The antibody Fv covered a patch of short helices and flanking loops on its target, a helix-hairpin-helix domain-containing protein from a Pseudomonadota bacterium. All structures and binding effects described here were computed, and none was measured.

Target: MTSPNQLNHHSDAPISDRRPLIDLNTAAEHELAALTSVGPARIQALVHRRPFRSWDDVARVPGISPIIIARLKRSGAELLS

Starting design: VH: EVQLVESGGGLVQPGGSLRLSCAASGFTIWFYDISWVRQAPGKGLEWVSVIQPLEFTSYADSVKGRFTISRHNSKNTLYLQMNSLRAEDTAVYYCARRDRVYLVWGQGTTVTVSS VL: DIVMTQSPSFLSASVGDRVTITCRASQGLNPNYDAWYQQKPGKAPKLLIYAATKLESGVPSRFSGSGSGTEFTLTISSLQPEDFATYYCQQRNRHQYITFGQGTKLEIK

Computed backbone of the complex, before any changes:
């Protein structure tokens, strides 16, 4: 496993501007299931801890690491509400 | 309170180098997408670079290969290393964070590239 | 790459006027990434509208945003003296993270 500091350093990582956005504050559980790295336990933990006012709040959810946050954001998670 | 404070700007000759810093407070820099955006005198806003969680980076074509974005997570500070500077790099450089309801800009730091 | 074209580039208007600024994209865009900024001389840009229609906290209700697809608008329903500034639209780009319109300078008539 490469360290986070070496992963894709200086790379152009494209971000799709056409992906559906999934608001962590309002999305239904079946919508949350479309996100990378969230199974039923993480979905329940996210829903239980709503609302999120920042990504720092999301990071305080048990089982949500910085790596998980990066994966959530790349798969379409946002804080819109 | 979320704040971004840029520093490190100055006068530099073409071909020279300069390192900009952006000190962040009120949030954990590692969890966010943070960009450099510049504005040449009398001109519009131009996105320069972004760093995302897990150190994914992207650059505008005009700076690719010359500029490097990075951050120091324990210092909660973002950096832009600018090499091979050109006159057209003269601008105010802003640090900007994207969030749900807060697109937060710093006050900017001025880079002047002149003979 | 996505090109954002903002119109008009320059607008002269009087206090009390209704003004509309348009940002057109070279291809259809996700409205959730559309944003509008106000910038006064010597100051950093300030967020007005995000997600095409949502008003940022503390921004007066005379500002509104609309649009989807290739066209997004910022409207000021009754212009106030403090609204004379330069306005920028923003969108997310597939190969560049963010793209801005070229700006609209709004000056007093």
């Amino acid at each position: 496993m490469t360290s986070p500091n070496q992963l894709n350093h200086h790379s152009d990582a494209p971000i799709s501007d056409r992906r559906p956005l999934i608001d962590l504050n309002t999305a239904a559980e079946h919508e949350l299931a479309a996100l990378t790295s969230v199974g039923p336990a993480r979905i329940q933990a996210l829903v239980h801890r709503r609302p999120f006012r920042s990504w720092d709040d999301v990071a305080r959810v048990p089982g949500i690491s910085p790596i998980i946050i990066a994966r959530l954001k790349r798969s379409g998670a946002e804080l819109l509400s | 309170e979320v704040q971004l404070v840029e520093s490190g700007g100055g006068l530099v000759q073409p071909g020279g180098s300069l390192r900009l810093s952006c000190a962040a407070s009120g949030f954990t820099i590692w969890f966010y997408d943070i960009s450099w955006v510049r504005q040449a005198p009398g001109k519009g806003l131009e996105w320069v670079s972004v760093i995302q969680p897990l150190e994914f980076t992207s650059y505008a074509d005009s700076v690719k290969g010359r500029f490097t974005i990075s951050r120091h997570n324990s210092k909660n500070t973002l950096y832009l290393q600018m090499n091979s500077l050109r006159a057209e790099d003269t601008a105010v450089y802003y640090c900007a964070r994207r969030d749900r309801v807060y697109l937060v800009w710093g006050q900017g730091t001025t880079v002047t590239v002149s003979s | 790459d996505i090109v954002m074209t903002q119109s008009p580039s320059f607008l002269s208007a009087s206090v009390g006027d209704r003004v509309t600024i348009t940002c057109r994209a070279s291809q259809g865009l996700n409205p959730n990434y559309d944003a509008w900024y106000q910038q006064k001389p010597g100051k950093a840009p300030k967020l007005l509208i995000y997600a095409a229609t949502k008003l940022e906290s503390g921004v007066p209700s005379r500002f509104s945003g609309s649009g989807s697809g290739t066209e997004f608008t910022l409207t000021i329903s009754s212009l106030q003296p403090e609204d004379f500034a330069t306005y920028y639209c923003q969108q997310r780009n597939r190969h560049q993270y963010i793209t801005f319109g070229q700006g609209t300078k709004l000056e007093i008539k």

Residues are numbered sequentially along each chain, not by an antibody scheme. Binder residues are labelled VH or VL, and unlabelled residues belong to the target. At the outset, VH faced the helices bearing Trp55, Asp56, Pro66 and Lys73, along with the N-terminal stretch, while both chains reached the loop around Glu78. Each step mutated the reference, meaning the best design so far.

## Step 1

VH W30F and P53A were combined with VL Y97N. VH Trp30 had rested on Pro66 and VH Pro53 on Ala70, while VL Tyr97 had no stable contact.

When these were introduced, the complex was predicted to be about as tight as before, and the reference stood. Both smaller VH residues kept their partners in a shifted pose, suggesting some freedom in size.

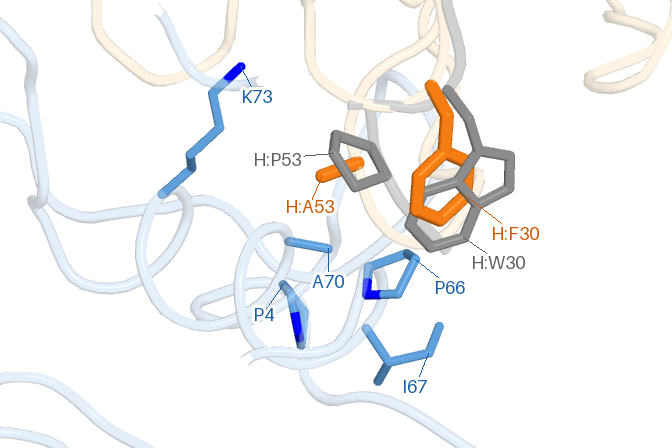
VH W30F and P53A near Pro66 and Ala70, with old side chains gray, new ones orange and target residues blue. Each close-up shows one of several predicted models, with close polar atoms joined by dashes; the text follows the consensus of the predictions, so the two can differ.

## Step 2

The mutations were VH F31Q, Y32L and R98H. VH Phe31 had lain against Trp55, Asp56, Ala59, Pro66 and Ile69, its backbone hydrogen-bonded to Lys73. VH Tyr32 had packed against and hydrogen-bonded to Trp55 and Asp56, and VH Arg98 had formed a salt bridge with Glu78.

Predicted binding went sharply downward, and no reliable pose emerged. Removing two rings and a positive charge together probably cost too much.

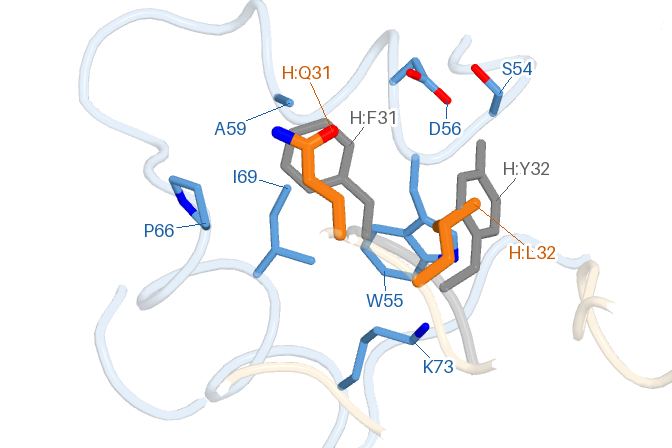
VH F31Q and Y32L overlaid near Trp55, Asp56 and Pro66.

## Step 3

VH Y32V, Q52Y and L54I came next. VH Tyr32 had held Trp55 and Asp56, VH Gln52 had touched Ile15, and VH Leu54 had met Leu7 and Ala70.

This binder was predicted to underperform the reference badly and could not be placed with confidence. Valine cannot make tyrosine's side-chain hydrogen bonds, a plausible cause, though the other mutations may have contributed.

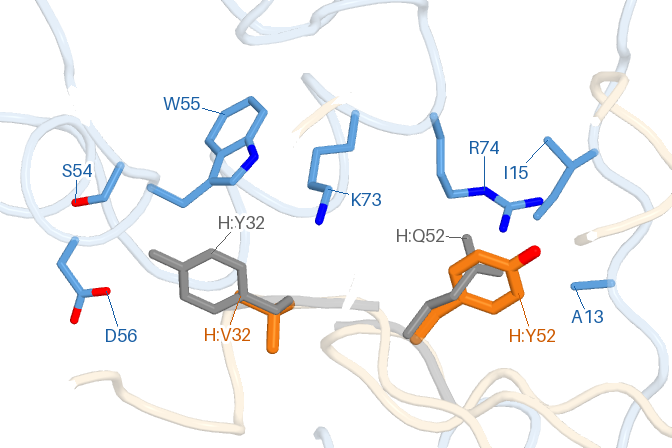
VH Y32V and Q52Y overlaid near Trp55, Asp56 and Ile15.

## Step 4

VH D33G alone replaced the aspartate that had formed a salt bridge with Lys73.

With it introduced, predicted affinity fell, and the pose became uncertain. The charge pair was probably an anchor, although glycine may also have loosened the loop.

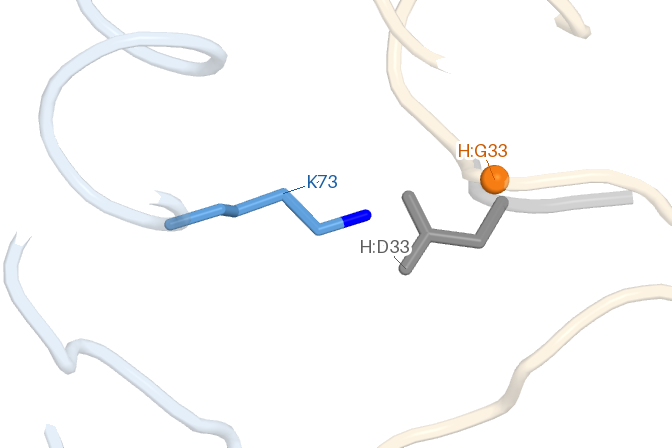
VH D33G overlaid beside Lys73.

## Step 5

This step joined VH D33A, E55Y and R100N. VH Asp33 had paired with Lys73, VH Glu55 had grazed Leu7 and Asn8, and VH Arg100 had leaned on Leu79.

The modelled hold on the target became far looser, with no dependable pose. The missing acid fitted step 4, and the larger drop hinted at a further cost from the other mutations.

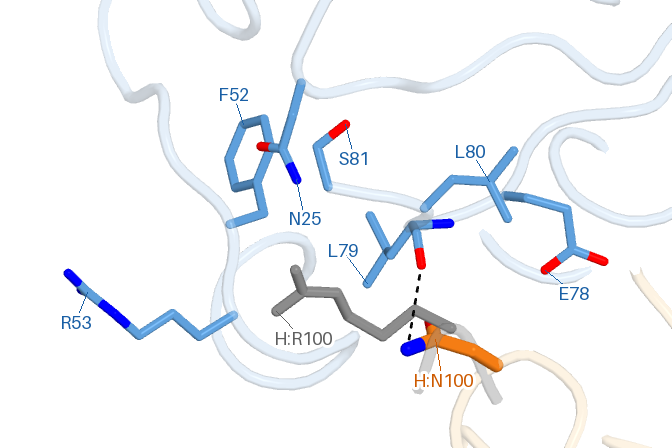
VH R100N near Glu78, Leu79 and Leu80.

## Step 6

VH Y32H exchanged the tyrosine that had packed against Trp55 and Asp56 and hydrogen-bonded to both.

The mutation was predicted to favor binding and entered the reference. VH His32 retained the Trp55 packing and a hydrogen bond to Asp56. Elsewhere, VL Tyr33 gained packing against Glu78, while VH Thr28 and Phe31 each lost a contact with Asp56. A compact polar ring may have fitted better here, though the contacts did not clearly explain the gain.

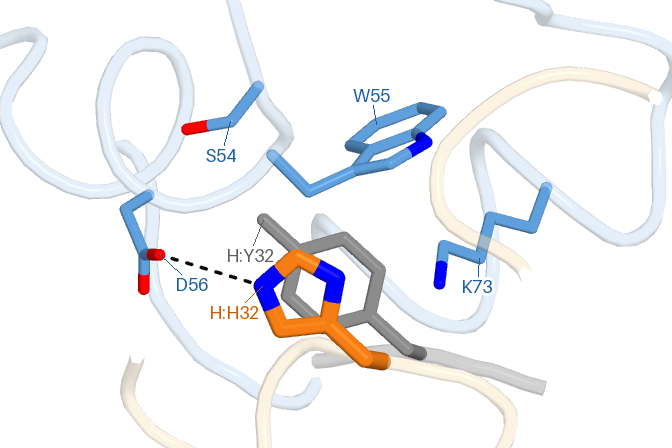
VH Y32H beside Trp55 and Asp56.

## Step 7

VH F31K, P53L and F56G were tried together. In the new reference, VH Phe31 had touched Ala59 and bonded to Lys73 through its backbone, VH Pro53 had met Ala70, and VH Phe56 had met His10.

When these were introduced, the predicted complex was much weaker and lacked a trustworthy pose. Lysine may have suited a largely nonpolar patch near Lys73 poorly, but its effect was not isolated.

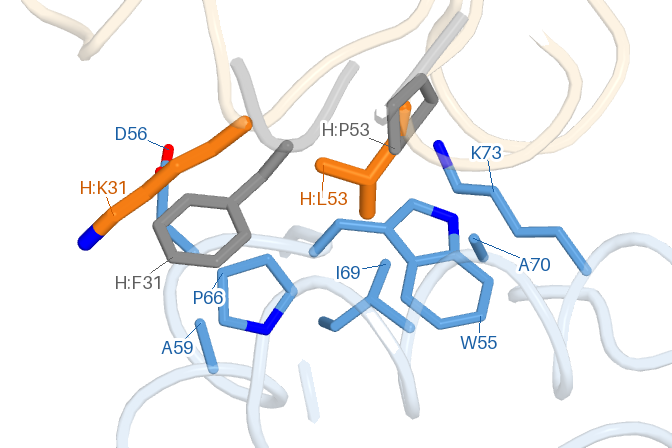
VH F31K and P53L overlaid near Ala59, Ala70 and Lys73.

## Step 8

VH F56V and R98K accompanied VL H95E. VH Phe56 had rested on His10 and VH Arg98 had paired with Glu78, while VL His95 had no lasting partner.

Predicted binding moved in neither direction, so none was kept. In a shifted pose, VH Val56 lost contact, VH Lys98 preserved the salt bridge, and VL Gln27 reached Ile15. Either positive side chain seemed able to serve Glu78.

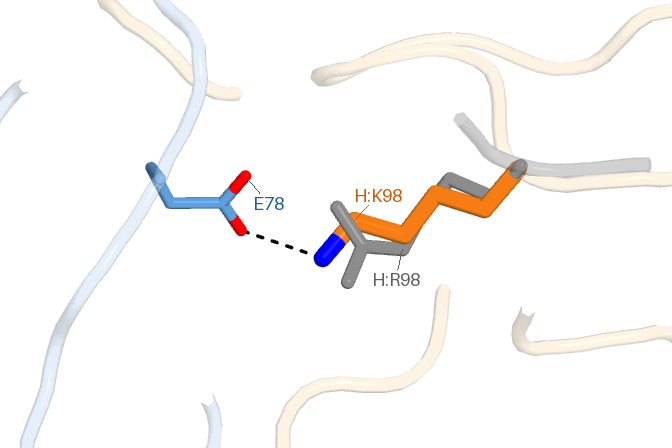
VH R98K overlaid beside Glu78.

## Step 9

VH W30I and F31Y were combined with VL Y33L. VH Trp30 had contacted Pro66, and VH Phe31 had contacted Ala59 and Lys73. VL Tyr33 had packed against Leu21 and Glu78, also hydrogen-bonding to the latter.

This binder was predicted to outbind the reference and replaced it. The pose moved, and VH Tyr31 spread across Trp55, Asp56, Ala59, Pro66 and Ile69, keeping the backbone bond to Lys73. VH Ile30 only brushed Pro66, VL Leu33 kept Leu21, and VH Thr28 regained a bond to Asp56. The ring's broad coverage may have outweighed new like-charge approaches, VH Arg98 to Lys73 and VL Arg94 to Arg19, but no mutation could be credited alone.

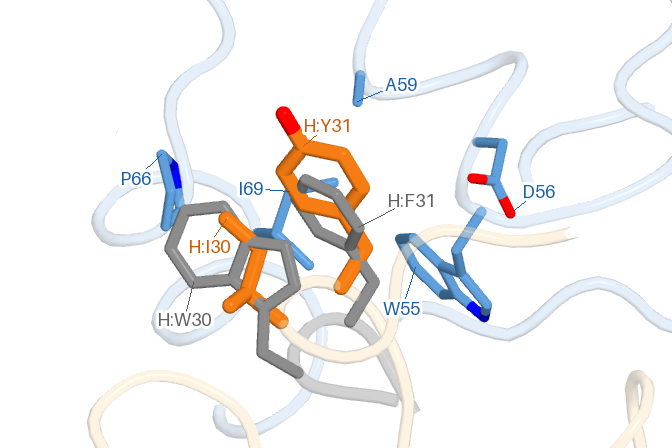
VH F31Y and W30I near Trp55, Ala59, Pro66 and Ile69.

## Step 10

VH T57V altered a threonine that by then had no consistent target contact.

With it introduced, predicted affinity held steady, and the reference stayed. The valine also found no partner, probably explaining the indifference despite some rearranged VL contacts.

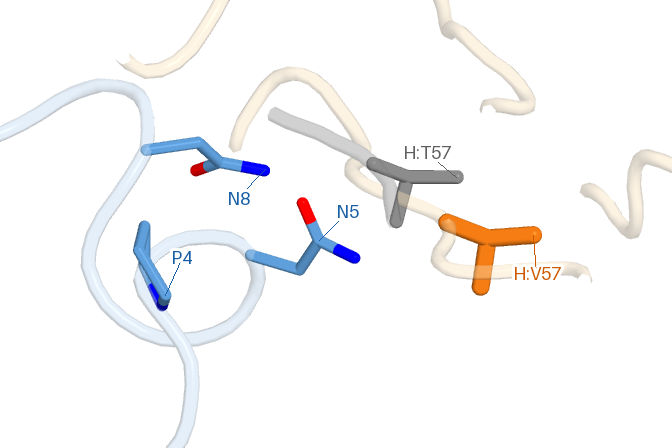
VH T57V with Pro4, Asn5 and Asn8.

## Step 11

The mutations were VH F27N, D33E and P53F. VH Phe27 had skimmed Asp56, VH Asp33 had paired with Lys73, and VH Pro53 had nestled against Ile69, Ala70 and Lys73.

The predicted hold was much looser. VH Asn27 bonded to Asp56, but VH Thr28 lost its backbone bond there, VH Glu33 scarcely reached Lys73, and VH Phe53 moved onto Pro66 and Ala70. The longer acid or the bulky ring may have displaced the loops, so charge alone did not secure the salt bridge.

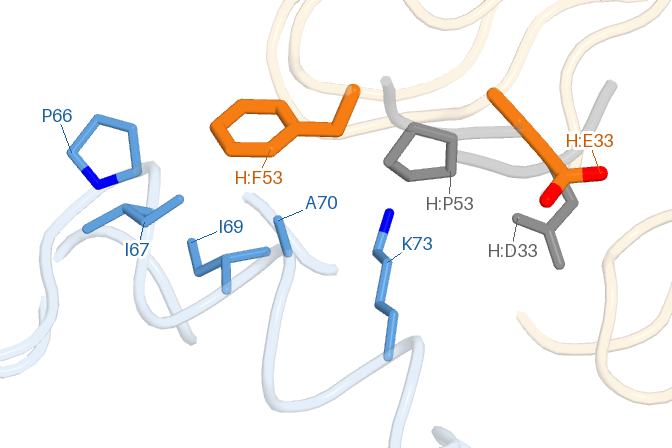
VH P53F and D33E near Pro66, Ala70 and Lys73.

## Step 12

VH H32E and R100I were joined by VL N32I. VH His32 had packed against Trp55 and Asp56 and bonded to the latter. VH Arg100 had touched Leu79, and VL Asn32 had touched Leu80.

The set was predicted to be strongly unfavorable for binding. VH Glu32 kept only Trp55, VH Ile100 moved to Leu80, and VL Ile32 met Leu21 and Leu80. An acid beside Asp56 and a lost positive charge near Glu78 were both plausible penalties.

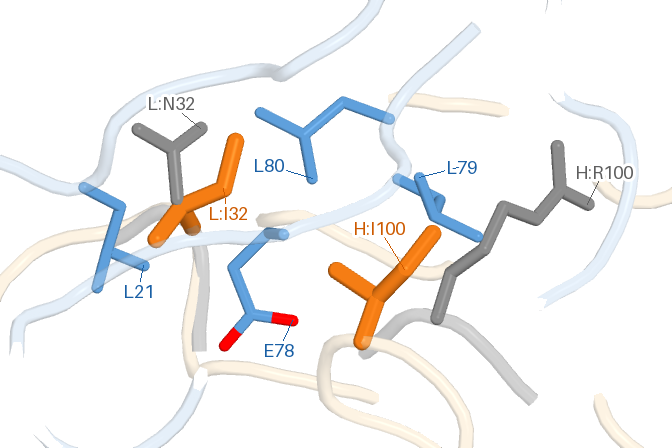
VH R100I and VL N32I overlaid near Leu21, Leu79 and Leu80.

## Step 13

VH T28S trimmed a threonine that had bonded to Asp56 through both backbone and side chain.

When it was introduced, the modelled complex was essentially no tighter or weaker, and the reference remained. Serine kept only the backbone bond, suggesting that the side-chain bond was dispensable.

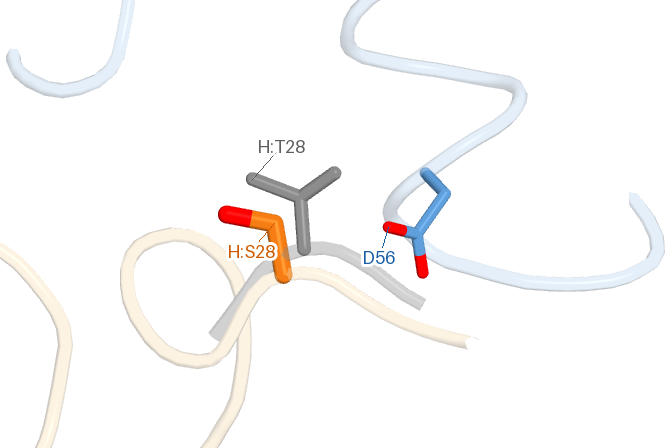
VH T28S beside Asp56.

## Step 14

VH Y31A and S58Y came with VL N30L. VH Tyr31 had covered the patch from Trp55 to Ile69, VH Ser58 had no steady partner, and VL Asn30 had grazed Leu21.

Predicted binding turned steeply downward. VH Ala31 retained only the backbone bond to Lys73, and VH Thr28 lost both bonds to Asp56. VH Tyr58 bonded to Arg74, while VL Leu30 brushed Asp17 and Arg18. Losing the ring's packing seemed the likeliest cause.

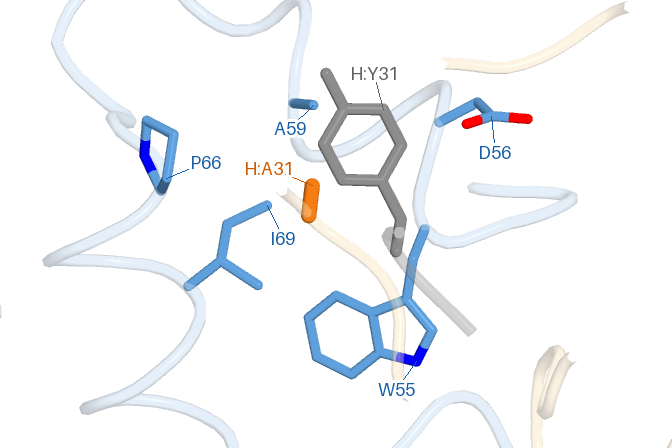
VH Y31A near Trp55, Ala59, Pro66 and Ile69.

## Step 15

VL Y97F removed the hydroxyl from a tyrosine without a stable contact.

This binder was predicted to match the reference and was set aside. VL Phe97 reached Ala13 and VH Arg100 bonded to the Ser81 backbone, but VL Arg94 lost its bond to Ser75. These peripheral changes may have cancelled out.

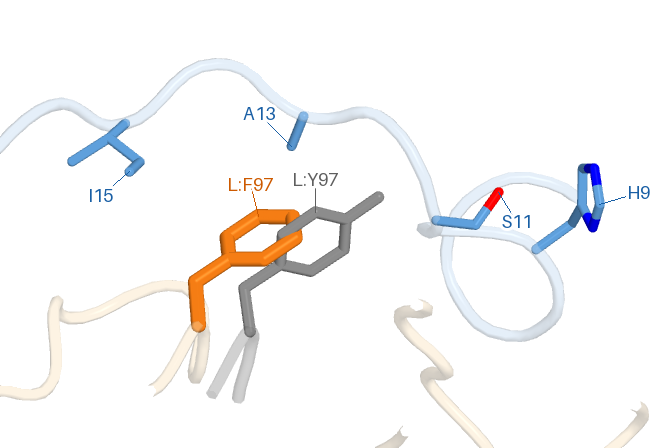
VL Y97F near Ala13 and Ile15.

## Step 16

VH D99G replaced an aspartate that had only grazed Arg53.

With it introduced, computed affinity held level, leaving the reference unchanged. The glycine just brushed Trp55. Unlike VH Asp33, this acid had formed no salt bridge, which probably made it expendable.

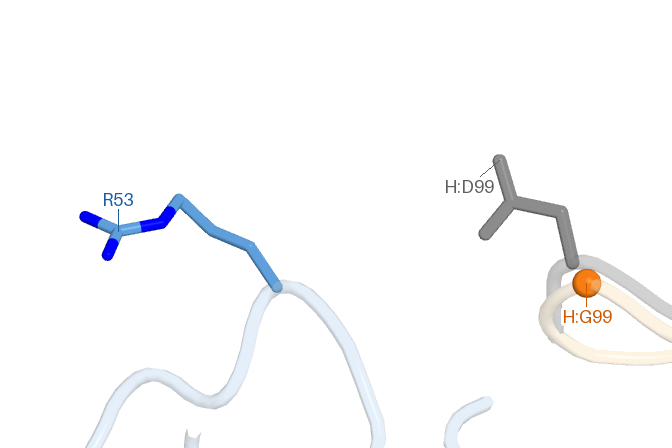
VH D99G near Arg53.

## Step 17

VH Q52R and R98K were combined with VL N32L. VH Gln52 had skimmed Arg74, VH Arg98 had paired with Glu78 while lying close to Lys73, and VL Asn32 had touched Leu80.

The predicted hold became tighter, and this design became the reference. VH Arg52 had no steady partner, VH Lys98 kept Glu78 without crowding Lys73, and VL Leu32 packed against Leu80, as VH Arg100 now did. VL Arg94 traded its Asp17 salt bridge for a backbone bond and lost its like-charge approach to Arg19. Less repulsion and better nonpolar packing may have helped, but VH R98K had also appeared in the neutral step 8, and the credit remained shared.

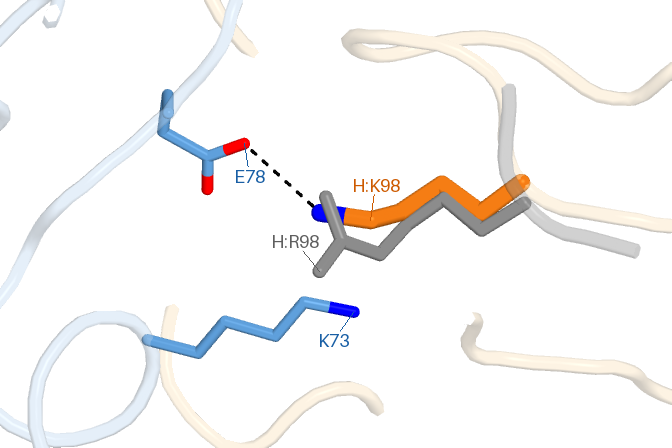
VH R98K with Lys73 and Glu78.

## Step 18

VL P31S, E56Y and Q96E changed residues that had no persistent target contacts.

The set was predicted to be neutral for binding and was not kept. The replacements also stayed clear of the target, a likely reason, although a shifted pose shed some contacts elsewhere.

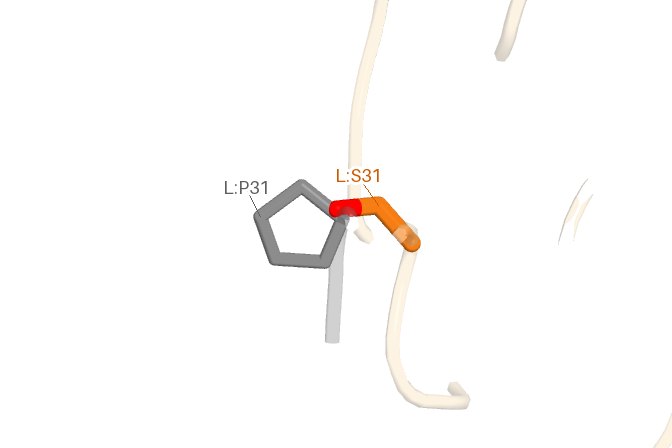
VL P31S, with no target residue close enough to draw.

## The resulting design

The best design came from step 17 and carried VH W30I, F31Y, Y32H, Q52R and R98K with VL N32L and Y33L. It was predicted to bind far better than the start, with a confidently modelled interface.

Final design: VH: EVQLVESGGGLVQPGGSLRLSCAASGFTIIYHDISWVRQAPGKGLEWVSVIRPLEFTSYADSVKGRFTISRHNSKNTLYLQMNSLRAEDTAVYYCARKDRVYLVWGQGTTVTVSS VL: DIVMTQSPSFLSASVGDRVTITCRASQGLNPLLDAWYQQKPGKAPKLLIYAATKLESGVPSRFSGSGSGTEFTLTISSLQPEDFATYYCQQRNRHQYITFGQGTKLEIK

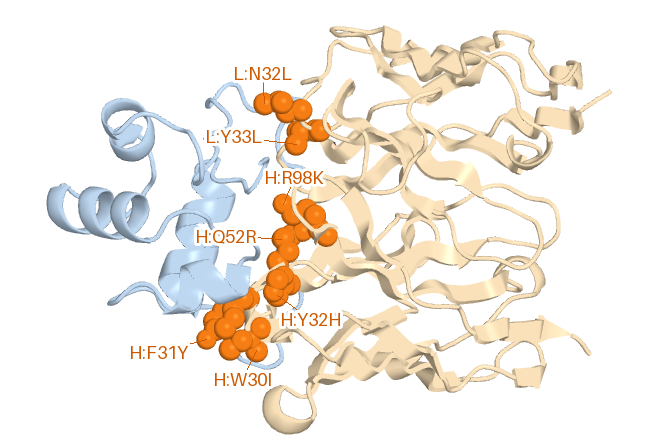
The whole final complex, with the target pale blue, the binder pale orange and side chains differing from the start as orange spheres.

## What the target wanted

The predictions favored a core built on the first VH loop. It had an aromatic ring at VH 31 across Trp55, Ala59, Pro66 and Ile69, histidine at VH 32 against Trp55 and Asp56, and aspartate at VH 33 for Lys73. The backbone of VH 28 added a bond to Asp56.

Around this core, the favored design placed compact VH Pro53 and nonpolar VH Leu54 against the Ala70 helix. Positive VH Lys98 and VL Arg92 met Glu78, and VH Arg100 lay along Leu79 and Leu80. VL Leu32 and Leu33 covered Leu80 and Leu21, while VL Arg94 and His95 engaged the loop around Asp17.

The predictions argued most directly against removing VH Asp33. Evidence from combined mutations also disfavored lengthening that acid, losing the ring at VH 31, placing aliphatic or acidic residues at VH 32, enlarging VH 53 and replacing VH Arg100.